# Fitting a nanobody to the charged flank of a DWNN domain

A protein surface rich in lysine, aspartate and amide side chains is already comfortable in water. A binder that covers it has to replace the hydrogen bonds it displaces, accommodate charges of both signs and find enough nonpolar surface to pack against. That was the problem posed by this site on a DWNN domain-containing protein from Bilateria, where a polar helix lies between strands and loops carrying a few hydrophobic residues.

The target sequence: MSVHYKFKSALEYDTVTFDGLHISVKDLKNAIIQQKRIGKSTDFDLQVTNAQTKEVYEDENTLISKNASLLIARIPIIPQKNKSWEGYGGDNTPPTKLDEGGP

The starting nanobody (VHH): DVQLVESGGGLVQAGGSLGLSCAASGTLGNLYAMGWYRQAPGKQREMVATSLRGGITVYADSAKGRFTISRDNAKNTVYLQMNSLKPEDTAVYYCNYKEGYDYTDYTDYWGQGTQVTVSS

All structures and outcomes here are model predictions, untested by experiment. Residues are numbered sequentially along each chain, without an antibody numbering scheme.

At the start, the nanobody's CDR2 lay across the target's helix and a neighboring strand, while Y37 in its framework and T50 in CDR2 hydrogen-bonded to target Q34. CDR3 met the stretch from target K26 to L46, and Y32 in CDR1 rested against target N30. A script chose the substitutions, applying each set to the working design, meaning the best one so far. Every substitution below is in the nanobody.

## R53S + Y103G

The calculation disfavored R53S + Y103G, and no reliable complex emerged. In CDR2, R53 had sat near the like charge of target K26. In CDR3, Y103 had packed against target K29, N30, I33, S41 and D45, with hydrogen bonds to N30, D45 and the L46 backbone. Losing that ring plausibly outweighed any relief of repulsion, though the pair could not separate the two effects.

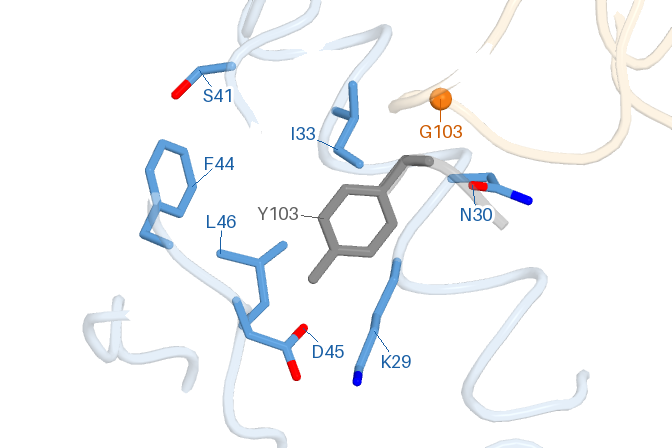
Y103G beside target K29, N30, I33, D45 and L46, with the old side chain in gray, the new in orange and target residues in blue. These views use one predicted model apiece and draw its polar contacts as dashes; the text follows the consensus of the predictions, so the two can differ.

## V58I + Y106L

V58I + Y106L was also disfavored, leaving the nanobody's placement uncertain. V58 in CDR2 had fitted against A31, Q34 and Q35 on the target helix, and Y106 in CDR3 had lain along target K40, bonding to it through the backbone. An extra carbon might have crowded the helix, or leucine might have covered the lysine less well than a flat ring.

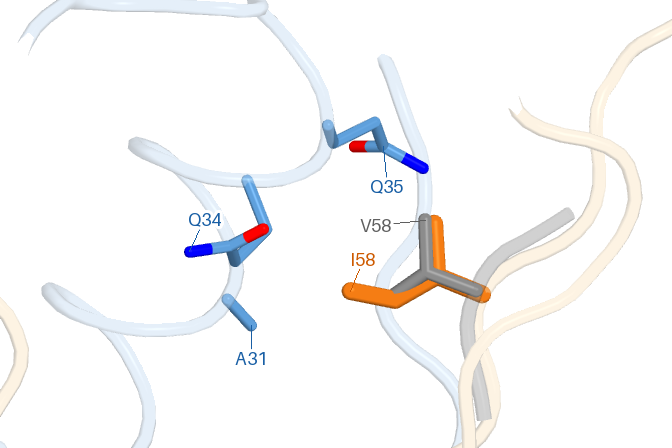
V58I with target A31, Q34 and Q35.

## T104L

T104L left the calculation essentially indifferent, so it was not kept. The CDR3 threonine had grazed target K40 and S41. Leucine reached toward target S41, F44, D45 and I77 but touched them only lightly, and the hydrogen bond from nanobody Y37 to target Q34 disappeared. The larger side chain apparently fitted without bringing a net gain.

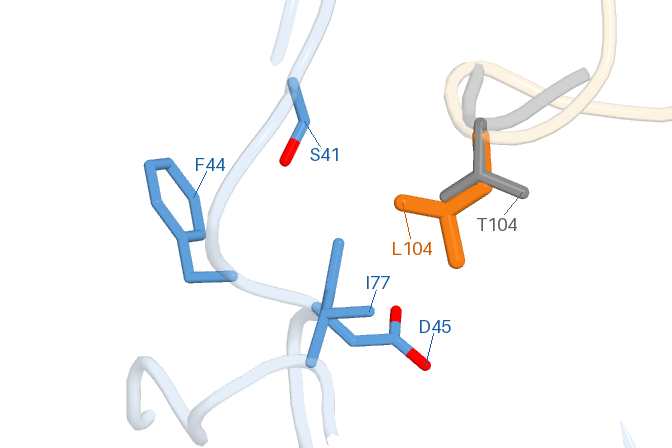
T104L with target S41, F44, D45 and I77.

## V58S + D105Y

The V58S + D105Y design was disfavored and had no dependable binding mode. Serine offered less nonpolar surface for target A31, Q34 and Q35 than valine had. D105 had made no consistent target contact, which makes position 58 the easier suspect, but replacing a charge with a ring could also have disturbed CDR3.

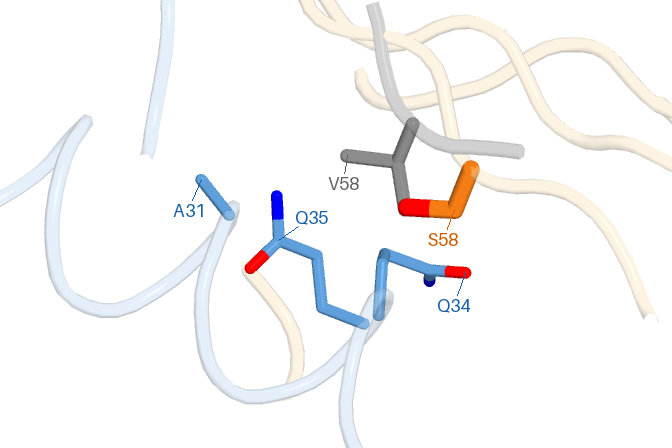
V58S with target A31, Q34 and Q35.

## I56R + Y101F

With I56R + Y101F, the result was disfavored, and the model could not settle on a complex. I56 in CDR2 had packed against target F18, I23 and D27, a largely hydrophobic spot likely to suit a long cation poorly. Y101 in CDR3 had only brushed target K26 and N30, although the loss of its hydroxyl may also have mattered.

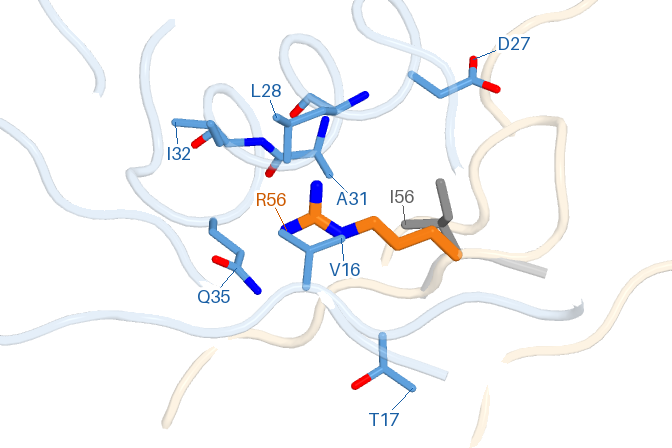
I56R laid onto the earlier design's pose, near target V16, T17, D27, A31 and Q35.

## Y32R + I56T

The calculation disfavored Y32R + I56T too, returning no trustworthy arrangement. Arginine replaced the ring that had rested on target N30 and added positive charge near a lysine-bearing helix. Threonine kept isoleucine's branching but offered target F18 and I23 a smaller, more polar partner. Either could have been responsible.

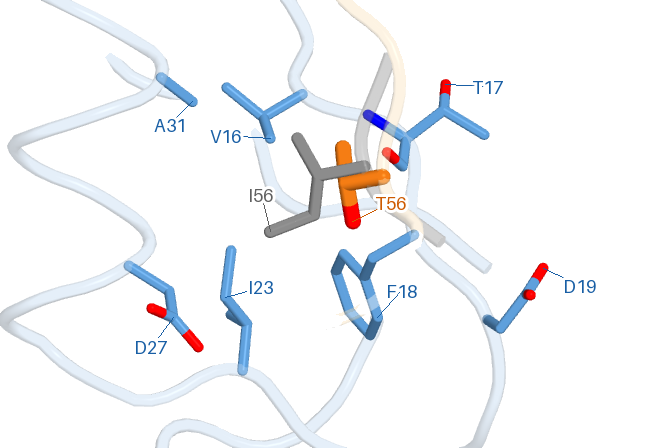
I56T laid onto the earlier design's pose, near target V16, F18, I23, D27 and A31.

## Y103G

On its own, Y103G was disfavored. This substitution was enough to cost the nanobody a well-defined position, without any help from R53S. Glycine could neither pack against target K29 and I33 nor supply side-chain hydrogen bonds toward D45 and the L46 backbone. Tyrosine probably suited this spot because it provides a broad nonpolar face and a polar tip together.

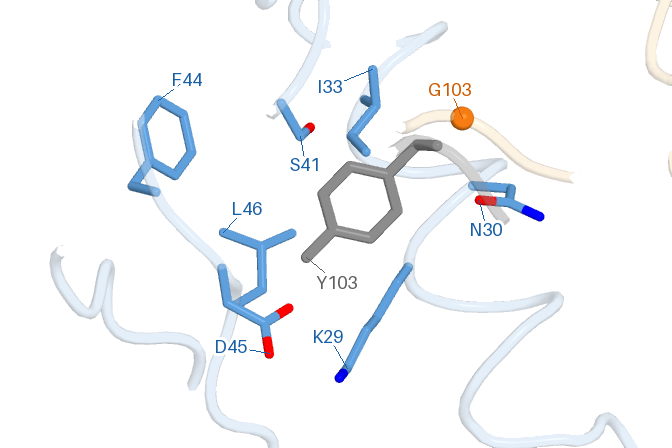
Y103G with target K29, N30, I33, S41, D45 and L46.

## G55L

G55L came out disfavored, with no convincing docked structure. The CDR2 glycine had only skimmed target T17, F18 and D19, so lost contacts explain little. There may have been no room for a side chain, or the loop may have needed backbone angles that glycine adopts most easily.

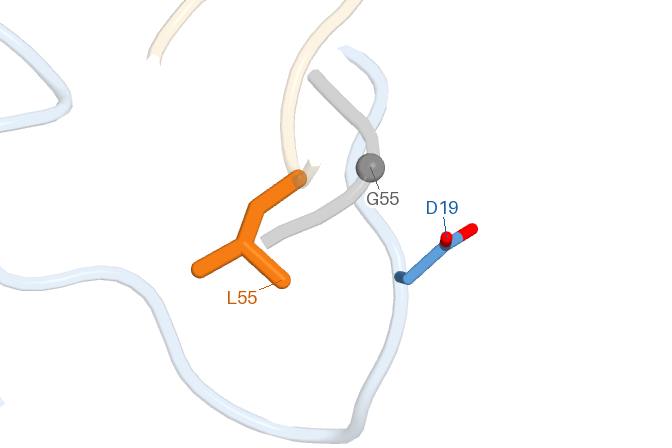
G55L next to target D19.

## I56G + Y101H

The calculation disfavored I56G + Y101H and could not place the nanobody with confidence. Glycine removed the whole side chain that had covered target F18 and I23, while histidine altered a light contact with target K26 and N30. The missing hydrophobic packing seemed the likelier cause, though it was not isolated.

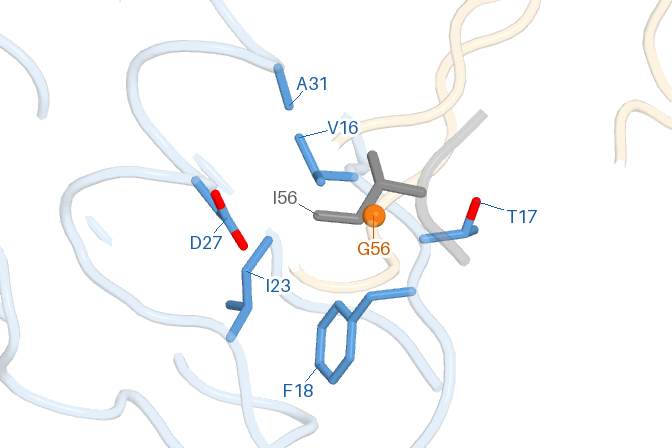
I56G with target V16, F18, I23, D27 and A31.

## I56E

I56E was disfavored as a single substitution, again without a reliable complex. Where isoleucine had met target F18, I23 and D27, glutamate would have brought a carboxylate against two hydrophobic residues and another acid. Both the cost of shedding water and charge repulsion could have counted against it.

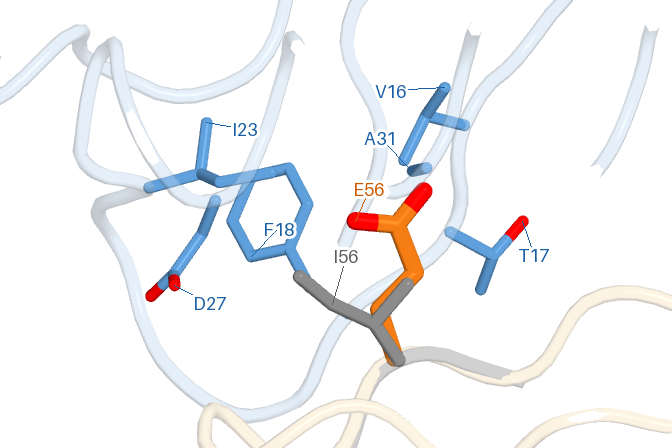
I56E laid onto the earlier design's pose, near target V16, F18, I23, D27 and A31.

## Y101E

The calculation favored Y101E, which became the working design. Tyrosine had made only glancing contact with target K26 and N30, whereas glutamate formed a salt bridge with K26. An acid presumably suited this position because it had a positive partner within reach and displaced very little packing.

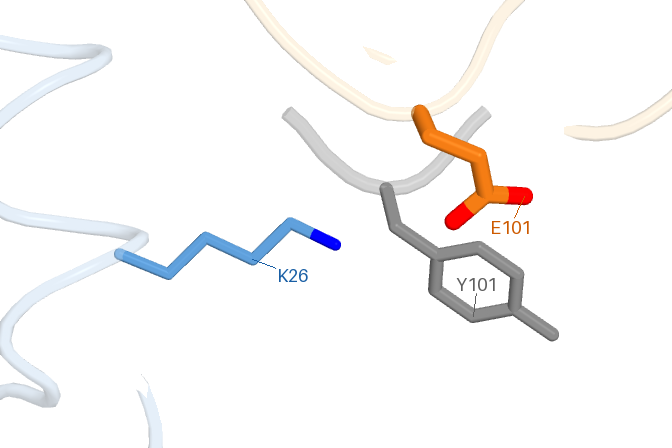
Y101E with target K26.

## E101Y + T104V

E101Y + T104V was disfavored, and the complex became uncertain. Restoring tyrosine removed the salt bridge to target K26, while valine took away the hydroxyl of a threonine lying near target K40 and S41. The starting design had docked with Y101, so the reversion alone seems an incomplete explanation. The working design kept E101.

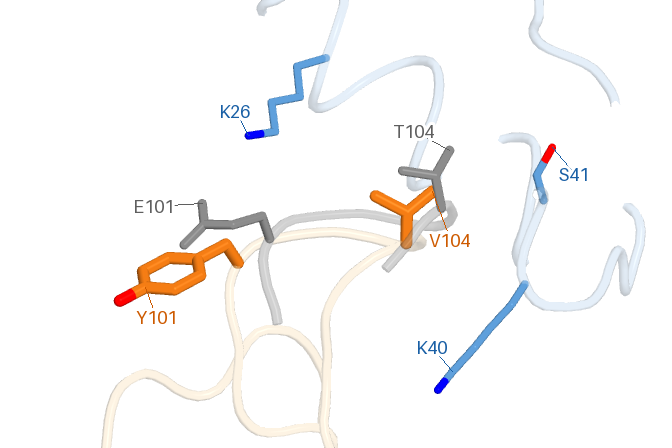
E101Y + T104V with target K26, K40 and S41.

## I56W

I56W was strongly disfavored and yielded no credible binding mode. Tryptophan is hydrophobic, but its rigid double ring was probably too large for the space isoleucine had filled beside target F18, I23 and D27. Together with the smaller and charged replacements, it suggested that this spot selects for shape as well as nonpolar character.

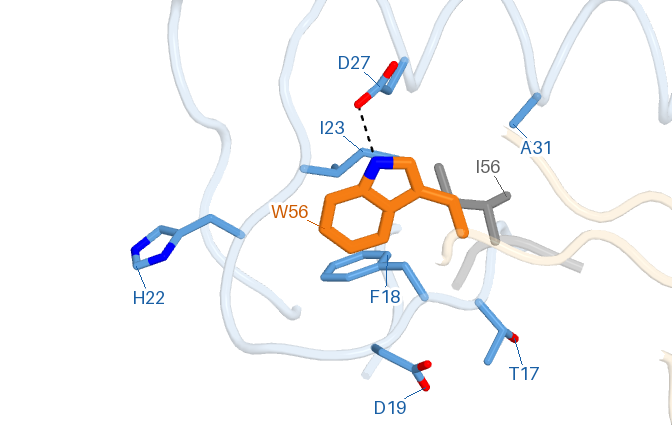
I56W with target T17, F18, D19, I23, D27 and A31.

## G54L

The calculation strongly favored G54L, and it joined E101 in the working design. Glycine had contributed a backbone-to-backbone hydrogen bond with target D19. Leucine preserved that bond and added packing against target I23 and D27, apparently filling space that had been left open.

Nearby, nanobody I56 gave up its contact with target D27 and gained one with V16, so the two aliphatic side chains now shared this patch. Nanobody Y103 lost its packing against target N30, evidently an affordable trade.

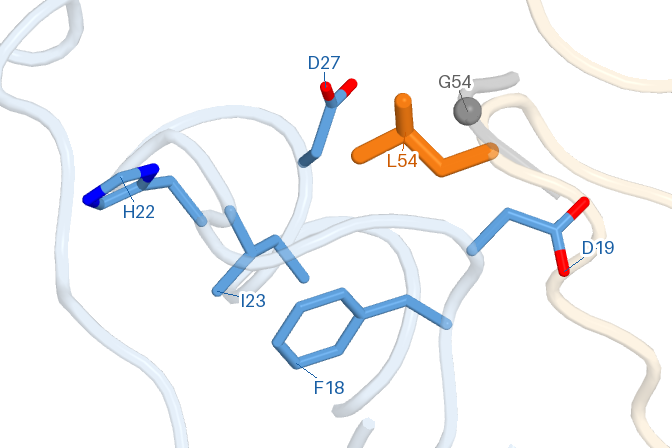
G54L with target F18, D19, H22, I23 and D27.

## L54I

Moving to the isomer, L54I, was strongly disfavored, and the model no longer found a dependable complex. Isoleucine has the same atoms as leucine but branches one carbon closer to the backbone. That may have strained the loop where it bonded to target D19, or spoiled the fit against I23 and D27. Glycine and leucine, both of which allowed docking, lack this early branch.

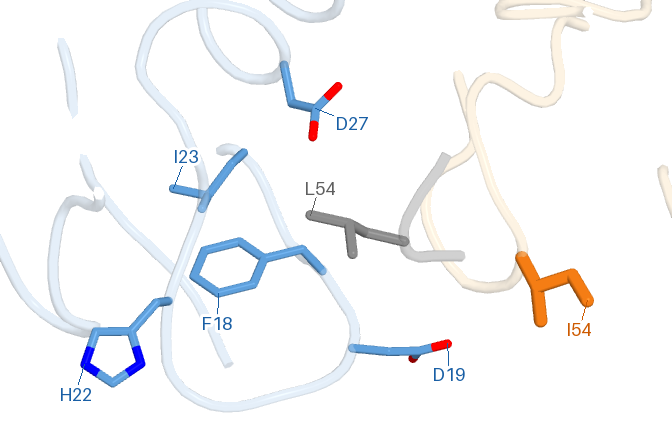
L54I laid onto the earlier design's pose, near target F18, D19, I23 and D27.

## D102Y + T104L

D102Y + T104L was favored by the calculation, and both substitutions were carried forward. D102 had packed against target K26 but sat close to the like charge of target E60. Tyrosine removed that pairing, packed against target K26 and K29, and hydrogen-bonded to K29 and D45. A ring is well suited to lying along the hydrocarbon stems of lysines.

L104 now packed against target D45 and I77, where threonine had only grazed K40 and S41, and nanobody E101 gained a backbone hydrogen bond to target N30. T104L alone had made little difference in the starting design, but the background had since changed, so the gain could not be assigned to Y102 alone.

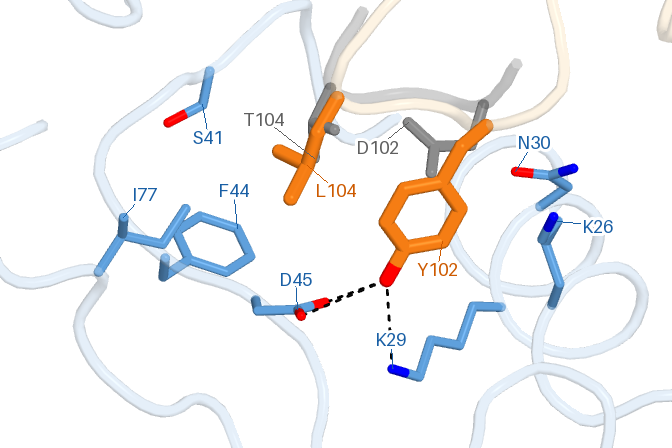
D102Y + T104L with target K26, K29, N30, D45 and I77.

## L104N

The calculation disfavored L104N. Asparagine is close to leucine in size, yet it replaced packing against target D45 and I77 with faint contacts to K40, S41, T42, F44 and I77. This suggested that leucine's nonpolar surface was contributing in the current loop, and L104 stayed.

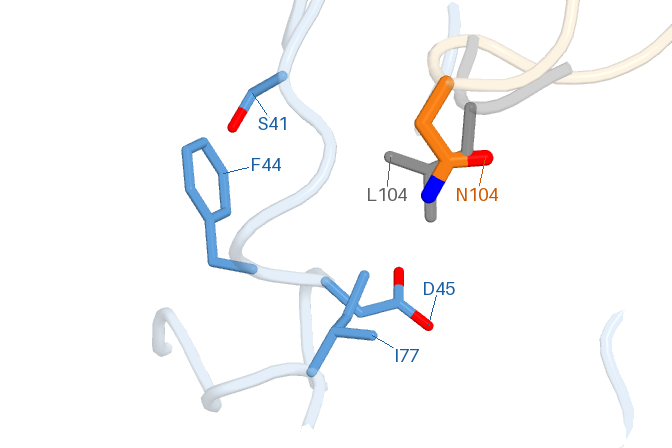
L104N with target S41, F44, D45 and I77.

## Y103G

Applied to this working design, Y103G was strongly disfavored. Tyrosine had packed against target K29 and I33 and bonded to N30, D45 and L46, while glycine held no lasting contact. The nanobody shifted, losing framework M47's packing against target R37, the bond from its T50 to target Q34, and the backbone bond from its E101 to target N30. Y103 thus appeared to position much of the interface, even with Y102 and L104 beside it.

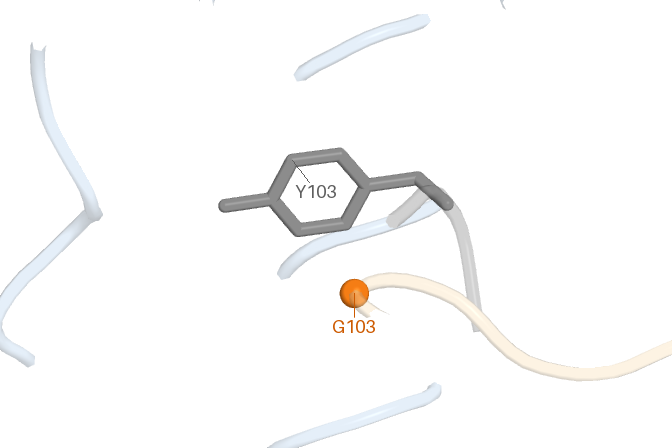
Y103G with the old binder laid onto the new pose, where no target residue is close enough to be drawn.

## K98I

K98I was disfavored by the calculation. Lysine and isoleucine at this CDR3 position both made only marginal contact with target Q34, so the local contacts do not explain the result. The nanobody nevertheless moved, and its T50 and Y106 lost their hydrogen bonds to target Q34 and K40, respectively. K98 may have helped hold the loop in shape.

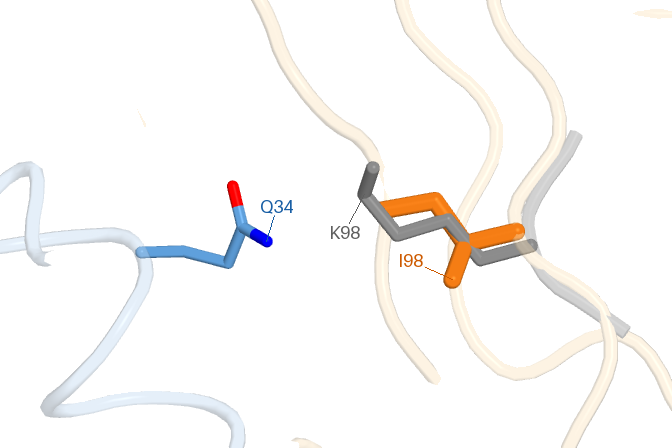
K98I with target Q34.

## The resulting design

The best design carried G54L + Y101E + D102Y + T104L. The calculation strongly favored it over the starting nanobody and modelled its interface with confidence, although whether it really binds is unknown.

Its sequence: DVQLVESGGGLVQAGGSLGLSCAASGTLGNLYAMGWYRQAPGKQREMVATSLRLGITVYADSAKGRFTISRDNAKNTVYLQMNSLKPEDTAVYYCNYKEGEYYLDYTDYWGQGTQVTVSS

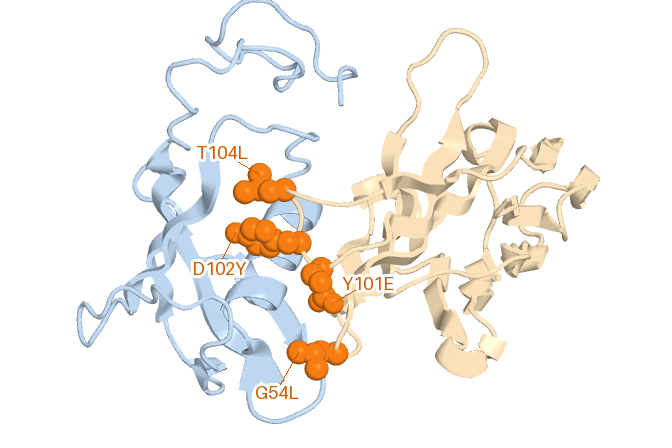
The whole final complex, with the target in pale blue, the nanobody in pale orange and side chains that differ from the start as orange spheres.

## What this target wants from a binder

On the CDR2 side, the predictions favor closely fitted aliphatic side chains. Leucine at nanobody position 54 covered target I23 and D27 while keeping the backbone bond to D19, and isoleucine at 56 covered target V16, F18 and A31. They also favor retaining glycine at 55 and, on evidence from paired substitutions only, valine at 58.

On the CDR3 side, they favor residues that combine packing with hydrogen bonding. Nanobody Y103 was central, linking target K29, N30, I33, D45 and L46. It was best accompanied by tyrosine at 102 against target K26 and K29, and leucine at 104 against target D45 and I77. Glutamate was preferred at 101, where it first paired with target K26, although its contact in the final model was a backbone bond to N30. Around these, nanobody Y37 and T50 held target Q34, and Y106 held target K40.

The predictions argue against isoleucine at nanobody position 54, leucine at 55, charge or a bulky ring at 56, removing the side chain at 103, and a polar amide at 104. They also advise care with residues such as nanobody G55 and K98, which hardly touched the target but whose replacement unsettled the modelled complex.